Researcher: The surface this minibinder covers on the Bacillota Veg protein is an exposed strand and the loops beside it.

The target sequence is MPDYNAIGEIKDSLEQCVGKKIKLKANGGRKKVIEKEGILENTYPSLFIIRVDESSFSQRFTFNYADVLTKTVELTLIDDKQWNLAAK

The starting binder is GKNKGKIEIIYFRVDSNEILRHSIDIAVDFARKGELSYAILIVPKDKKIDQNLVKDFINALKKEKGAELIREFDKEFGDIIYNIRILKIN

In silico complex, binder last:
């Protein structure tokens, strides 16, 4: 079972990164791995939003914080030494 | 250009009733701001998601912006079957 404190740590880390450019890697099964660059747009008590802008449309994806723990989604800051938000 | 003809799509993957409740508020907020063209509601069939809350999601967007359910289908992703509803926001 994941550590209950690990969710809080992920949430706190993401709250500090609102507005920043991130690399999103989402593991979709059937060898569908989605890699995109986007903005961590908002955090909410139980979920967060990544916005990915394209030339003619914008996509927003909602994730819960446990998705980071399970590596359903992996987030990396683009502008500095990479740090992975995946739980340990 | 300056014309905001950009299509705004939000994918709401809801795997609990708590997430779905929050997703309703978020969807309505984006719709009110004119920043929601399509809401994609993704509900796993292997979880006990309250179908009244699913209806509440749809009805909230219908009330707010006259949203129209334009497509509903099931899709398997991994070992989980999801019900997917596409709502067009006017």
């Amino acid at each position: 079972m994941p550590d209950y404190n690990a969710i809080g740590e992920i949430k706190d880390s993401l709250e500090q990164c609102v507005g920043k450019k991130i690399k999103l890697k989402a593991n979709g099964g059937r060898k569908k791995v989605i890699e995109k660059e986007g903005i961590l747009e908002n955090t909410y008590p139980s979920l967060f939003i990544i916005r990915v802008d394209e030339s003619s449309f914008s996509q927003r994806f909602t994730f819960n914080y446990a998705d980071v723990l399970t590596k359903t989604v992996e987030l990396t800051l683009i502008d500095d030494k990479q740090w992975n938000l995946a739980a340990k | 250009g300056k014309n905001k003809g950009k299509i705004e799509i939000i994918y709401f993957r809801v795997d609990s009733n708590e997430i779905l409740r929050h997703s309703i508020d978020i969807a309505v907020d984006f719709a009110r701001k004119g920043e929601l063209s399509y809401a994609i509601l993704i509900v796993p069939k292997d979880k006990k998601i309250d179908q009244n809350l699913v209806k509440d999601f749809i009805n909230a967007l219908k009330k707010e912006k006259g949203a129209e359910l334009i497509r509903e289908f099931d899709k398997e992703f991994g070992d989980i079957i999801y019900n997917i509803r596409i709502l067009k926001i006017n």

How do they meet?

Modeller: All structures and binding effects here are computed, with no binder made or measured. The binder's first strand pairs with the target's backbone from S56 to T62, while its first helix covers target Y44, S46, L47 and I49. Mutations are always in the binder, and their contact partners are in the target. Each round is compared with the reference, the best design so far.

Researcher: Strand residue I9 pairs with S58 and R60, and helix residue E18 grazes S46. What do I9V and E18K do to binding?

Modeller: Nothing notable; predicted binding holds steady, and the reference stays. K18 still grazes S46, and V9 keeps the pairing, probably because backbone hydrogen bonds need no particular side chain.

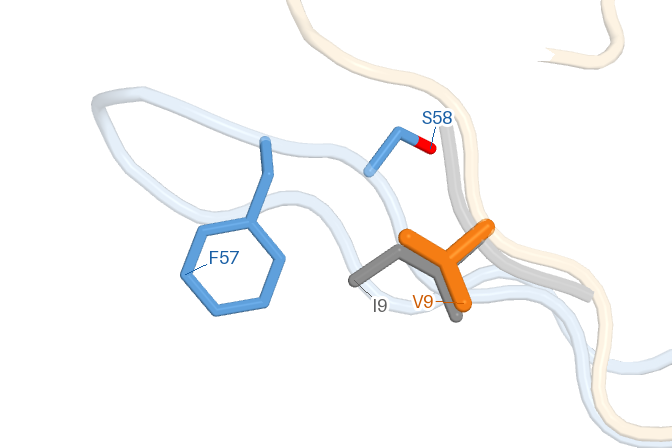
I9V near target F57 and S58, with the old side chain gray, the new orange and target residues blue. Here and below, any dashes link polar atoms that lie close in one sampled model; the text goes by what most predictions agree on, which may be fewer bonds.

Researcher: Loop residue D15 hydrogen-bonds to N64 near the like-charged D67, and helix residue I19 rests on S46 and L47. Should I worry that D15N, E18D and I19R might wreck binding?

Modeller: Binding is predicted to worsen. R19 keeps L47 and hydrogen-bonds to T62 and N64, but N15 loses its bond and D18 leaves S46. The new bonds may not repay the cost of confining a long, charged side chain.

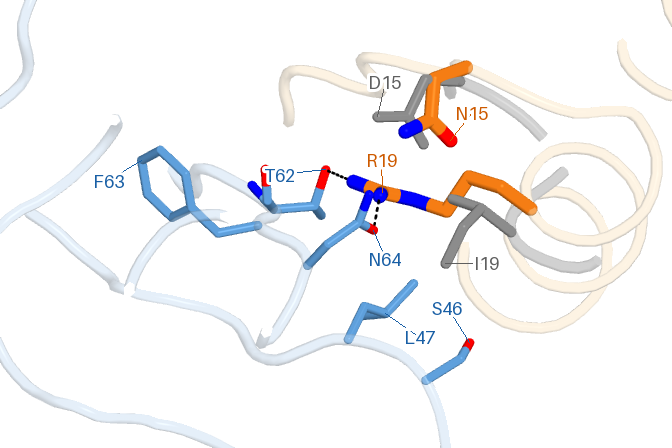
I19R and D15N with target S46, L47, T62 and N64.

Researcher: On the strand, E8 forms a salt bridge with R60, while Y11 hydrogen-bonds to Q59 and lies against Q59 and F61. Are E8L and Y11K likely to make the binder stickier?

Modeller: No, it is predicted to be less sticky. L8 only brushes S58, and K11 keeps F61 and the backbone pairing but loses Q59. Losing a polar partner for R60 could matter, as could adding positive charge nearby.

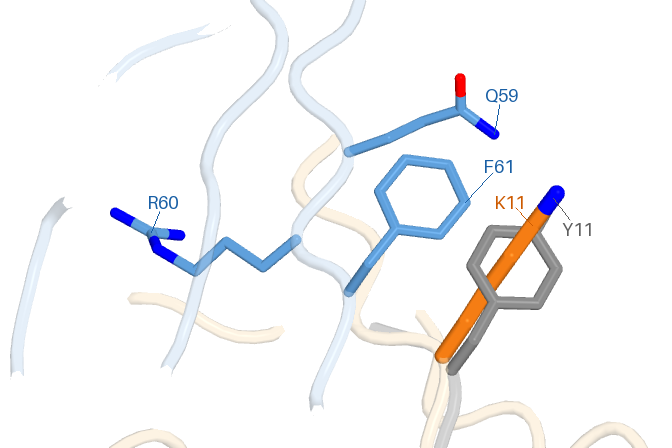
Y11K with target Q59, R60 and F61.

Researcher: Loop residue K6 bonds to the E54 backbone and touches S56 and F57. Assume K6R, D15I and I19T are introduced, also altering the contacts with N64, S46 and L47. Is binding predicted to drop?

Modeller: No, it is predicted to stay level, so the reference stands. R6 gains a salt bridge with D53, I15 rests on N64, and T19 skims L47 and N64. Gains and losses may cancel.

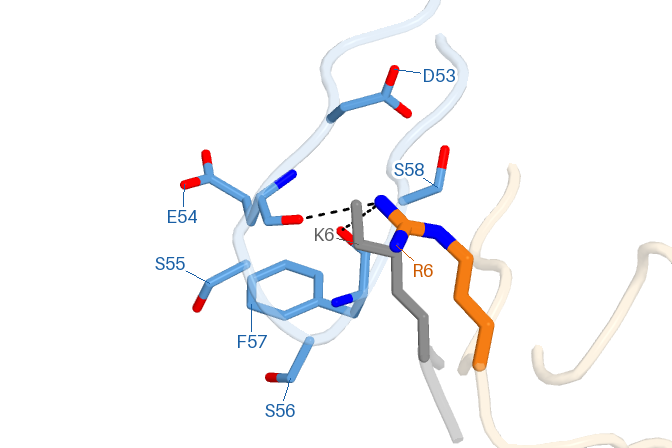
K6R beside target D53, E54, S56 and F57.

Researcher: Strand residue I10 leans on R60, and helix residue I26 on Y44 and L47. Do I10Q and I26Q, together with K6R, make a better or a worse binder?

Modeller: A far worse one in the prediction, with no reliable placement on the target and so no contacts to interpret. Since K6R is tolerated in the previous round, I suspect the polar glutamine at 26, facing a hydrophobic patch, though nothing isolates it.

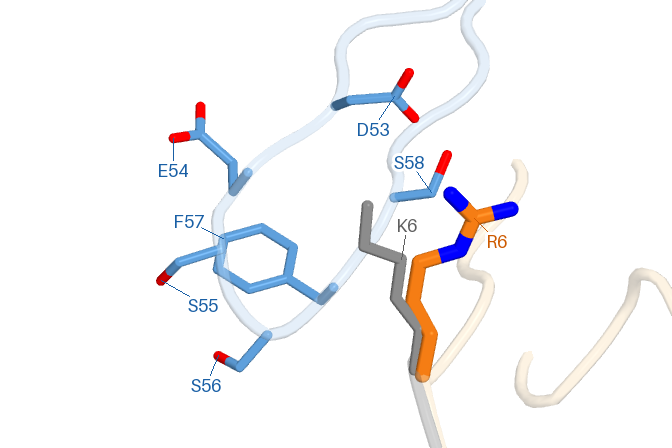
K6R, overlaid on the earlier design's pose, near target D53 through S58.

Researcher: Helix residue S23 grazes L47. Does a variant with S23H, plus E8R and Y11S at the R60 and Q59 contacts, retain, exceed or fall short of the reference's binding?

Modeller: It is predicted to fall far short. H23 reaches T62, but R8 puts positive charge beside R60, and S11 loses Q59, F61 and the backbone bonds to T62. Repulsion and frayed strand pairing are plausible causes.

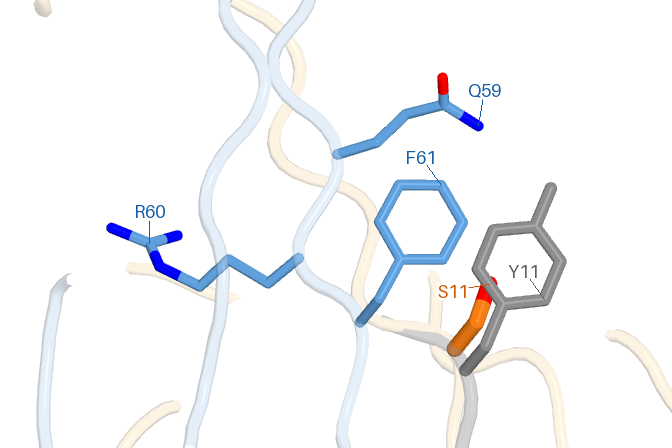
Y11S with target Q59, R60 and F61.

Researcher: Helix residue H22 hydrogen-bonds to S46, while F77, on the binder's third strand, has no lasting contact. What do H22Q, F77Q and I10Q do?

Modeller: Predicted binding hardly moves, and none is kept. Q22 lies against Y44, P45 and L47 and bonds to the S46 backbone, while Q77 stays clear. Q10 still leans on R60, which strengthens the suspicion against I26Q earlier.

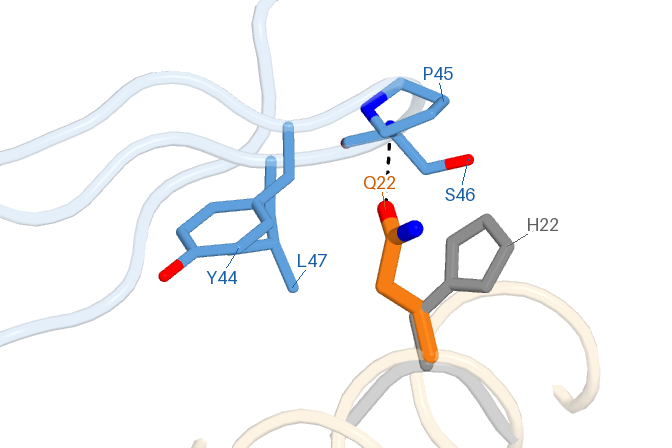
H22Q with target Y44, P45, S46 and L47.

Researcher: Strand residue R13 forms a salt bridge with D67, as E8 does with R60. I'm worried E8R, R13H and E18R might spoil binding. Should I be?

Modeller: Yes, it is expected to weaken. H13 makes a backbone bond to T62, R8 skims S58 and R60, and R18 only grazes S46. Both salt bridges are gone, which probably contributes.

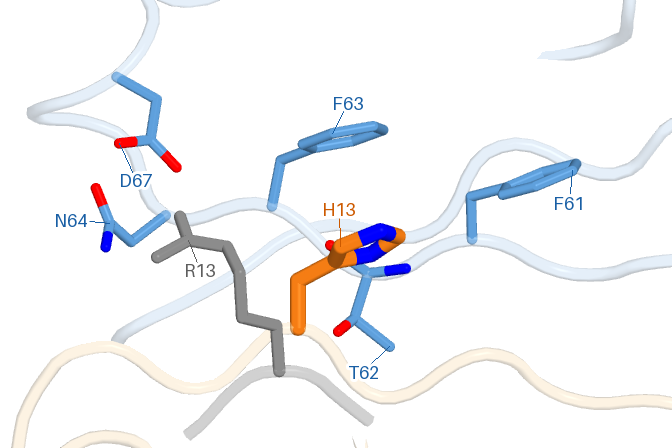
R13H with target T62, N64 and D67.

Researcher: Binder loop residue E35 also bridges to R60. Is E35L, with D15E at the N64 contact, likely to make the binder stickier?

Modeller: No, modelled binding is about unchanged, and the reference remains. E15 and L35 hardly reach their partners, suggesting that neither original interaction is essential.

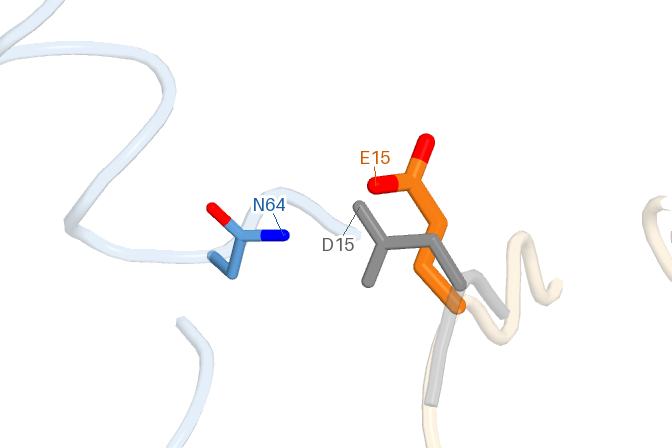
D15E beside target N64.

Researcher: Suppose D15Y and I26F put rings where the old residues meet N64 and the Y44 and L47 patch. Is binding predicted to drop?

Modeller: Yes, it is predicted to drop sharply. Y15 loses the N64 bond, and F26 keeps Y44 but loses L47. Position 15 tolerates other changes, so a poorly fitting ring at 26 seems the likelier cause.

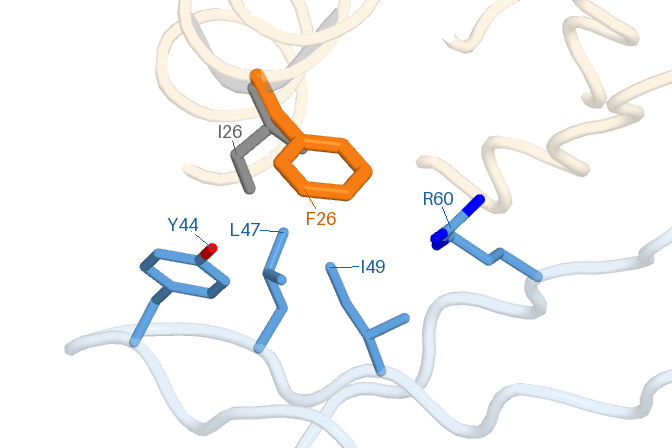
I26F among target Y44, L47, I49 and R60.

Researcher: Helix residue F30 sits on I49 and R60, and third-strand E76 grazes target R30. Do F30W and E76G, again with I26F, give a better or a worse binder?

Modeller: A much worse one, as modelled. F26 touches Y44 and I49, W30 trades I49 for E41 while keeping R60, and G76 makes no stable contact. The larger rings may keep the helix from seating well.

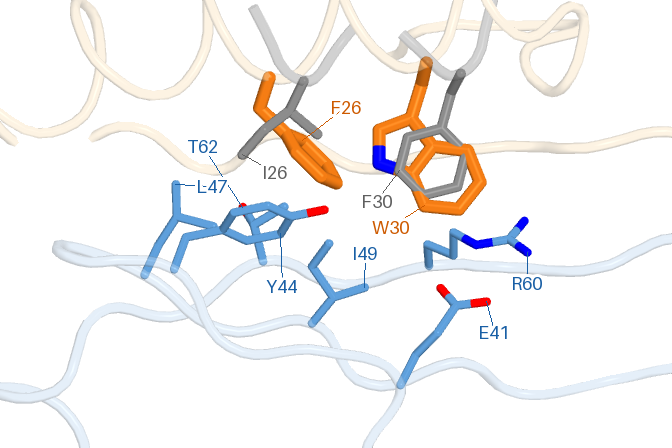
F30W and I26F with target E41, Y44, I49 and R60.

Researcher: E8Q changes a salt-bridge partner of R60, and H22E a hydrogen-bond partner of S46. Does this variant retain, exceed or fall short of the reference's binding?

Modeller: It exceeds it in the prediction and becomes the reference, carrying both mutations forward. Q8 hydrogen-bonds to R60, while E22 rests on P45 and bonds to both the side chain and backbone of S46. A carboxylate may suit this loop's hydrogen-bond donors, though the credit cannot be divided.

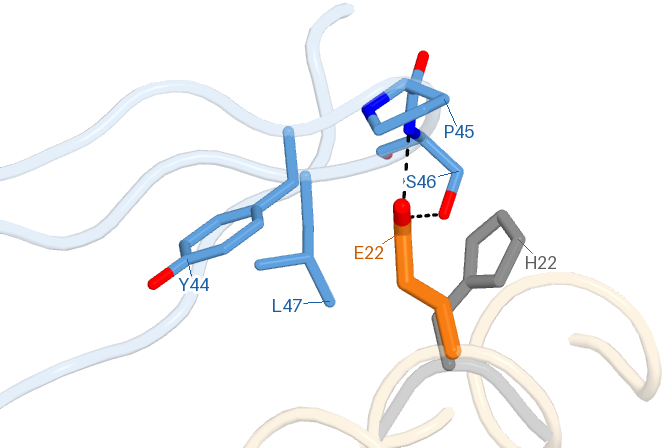
H22E with target Y44, P45, S46 and L47.

Researcher: With Y11 against Q59 and F61, and F30 against I49 and R60, what do Y11K and F30S do to binding?

Modeller: They greatly weaken predicted binding. K11 again loses Q59, and S30 holds neither partner. Serine is probably too small and polar to cover I49, although the lysine may share the blame.

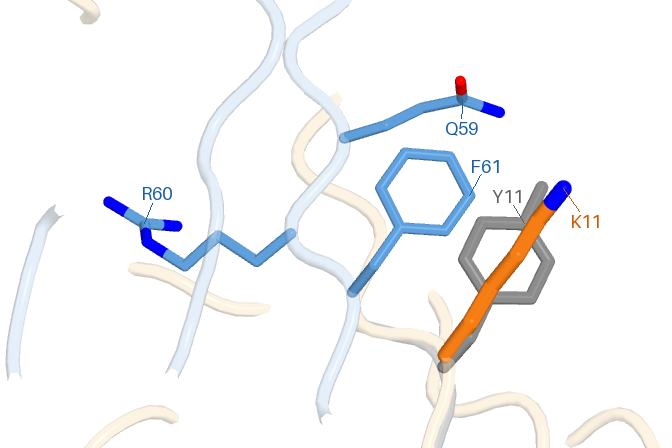
Y11K beside target Q59, R60 and F61.

Researcher: In this reference, R13 bonds to T62 and D67, I19 touches N64, and S23 grazes L47. Should I worry about R13K, I19E and S23A?

Modeller: No, they are predicted to enhance binding, and all three enter the reference. K13 keeps both interactions, A23 still grazes L47, and E19 lies against L47 and hydrogen-bonds to N64. Binder E18 and E22 gain bonds to S46 and the L47 backbone, respectively. A better-anchored helix may outweigh some lost contacts at binder I7 and Y11.

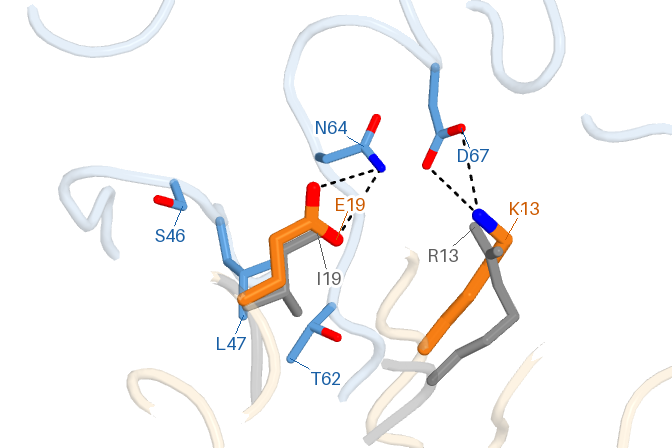
R13K and I19E with target L47, T62, N64 and D67.

Researcher: Strand residue I7 pairs with S58, and I10 leans on R60. Are I7Y and I10D likely to make the binder stickier?

Modeller: No, less sticky by prediction. Y7 keeps the pairing, and D10 gains a salt bridge with R60, but binder Q8 loses its bond there. The two may compete for that arginine, though the contacts do not clearly explain the decline.

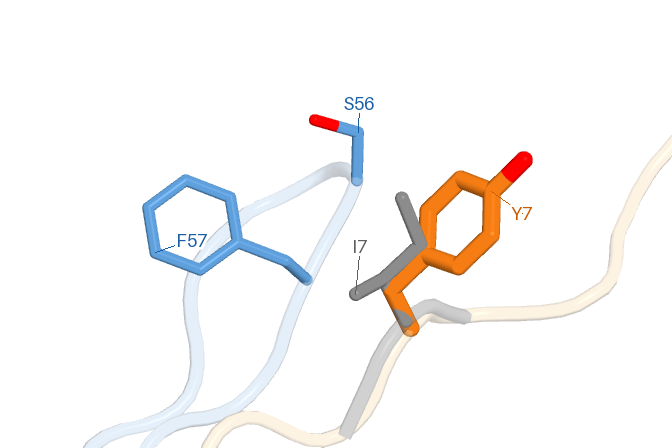
I7Y near target S56 and F57.

Researcher: Assume Q8H and Y11E replace the side chains bonded to R60 and Q59. Is binding predicted to drop?

Modeller: No, it is predicted to stay level, leaving the reference in place. H8 only skims S58 and R60. E11 loses Q59 but keeps F61 and the backbone pairing, and binder K6 gains a salt bridge with D53. The tyrosine ring therefore seems dispensable in this setting.

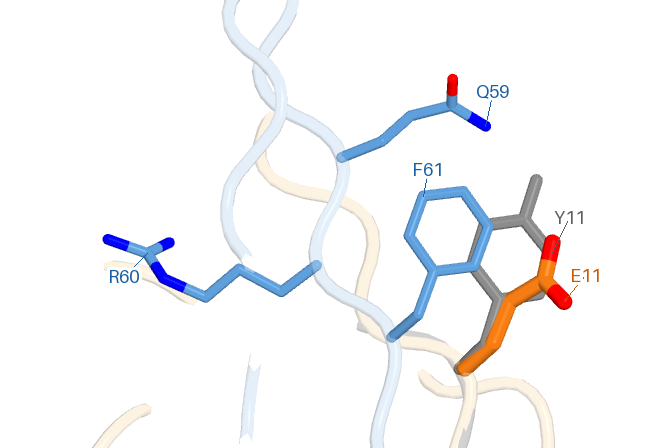
Y11E with target Q59, R60 and F61.

Researcher: K13 bridges to D67, E22 grips the loop from Y44 to L47, and E35 bridges to R60. Does a K13D, E22F and E35D variant retain, exceed or fall short of the reference's binding?

Modeller: Its computed binding falls far short. D13 and D35 lose the salt bridges, and F22 touches P45 and S46 without hydrogen bonds. Since E35L is tolerated earlier, the losses at 13 and 22 probably matter more.

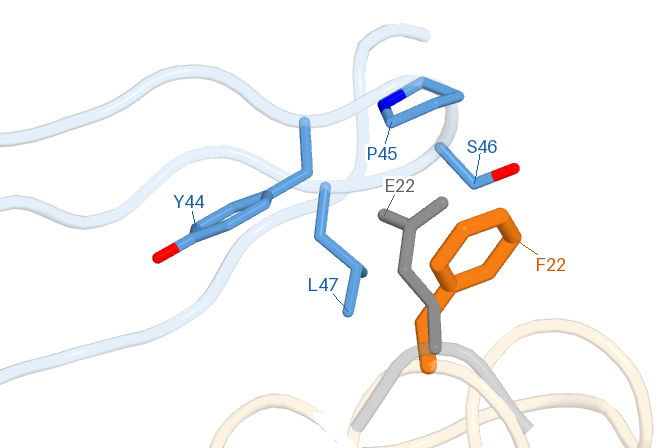
E22F with target Y44, P45, S46 and L47.

Researcher: Which design is best overall?

Modeller: The one carrying E8Q, R13K, I19E, H22E and S23A. It is predicted to bind far better than the start, with a confidently modelled interface.

Its sequence is GKNKGKIQIIYFKVDSNEELREAIDIAVDFARKGELSYAILIVPKDKKIDQNLVKDFINALKKEKGAELIREFDKEFGDIIYNIRILKIN

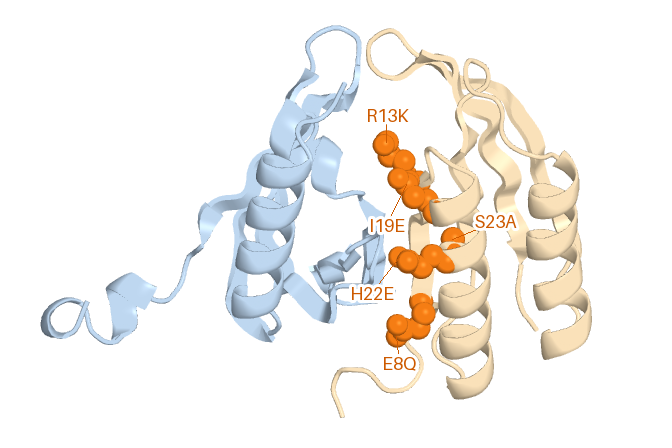
The final complex, with the target pale blue, the binder pale orange and the mutated side chains as orange spheres.

Researcher: What does this target want from a binder?

Modeller: The predictions favor a strand, binder positions 7 to 11, paired with the backbone of target S58, R60 and T62. Along it they favor a polar partner for R60 at 8, such as glutamine, tyrosine or possibly glutamate at 11, and a positive residue at 13 facing D67. On the helix, they favor glutamates at 19 and 22, hydrogen-bonding to target N64 and the S46 loop, with a small residue at 23. Binder I26 and F30 supply hydrophobic cover for target Y44 and I49.

Because the mutations come in groups, the warnings are inferences. The predictions argue against arginine or leucine at 8, lysine or serine at 11, losing the positive charge at 13, arginine at 19 and phenylalanine at 22. At 26 and 30, they disfavor both polar and bulkier replacements.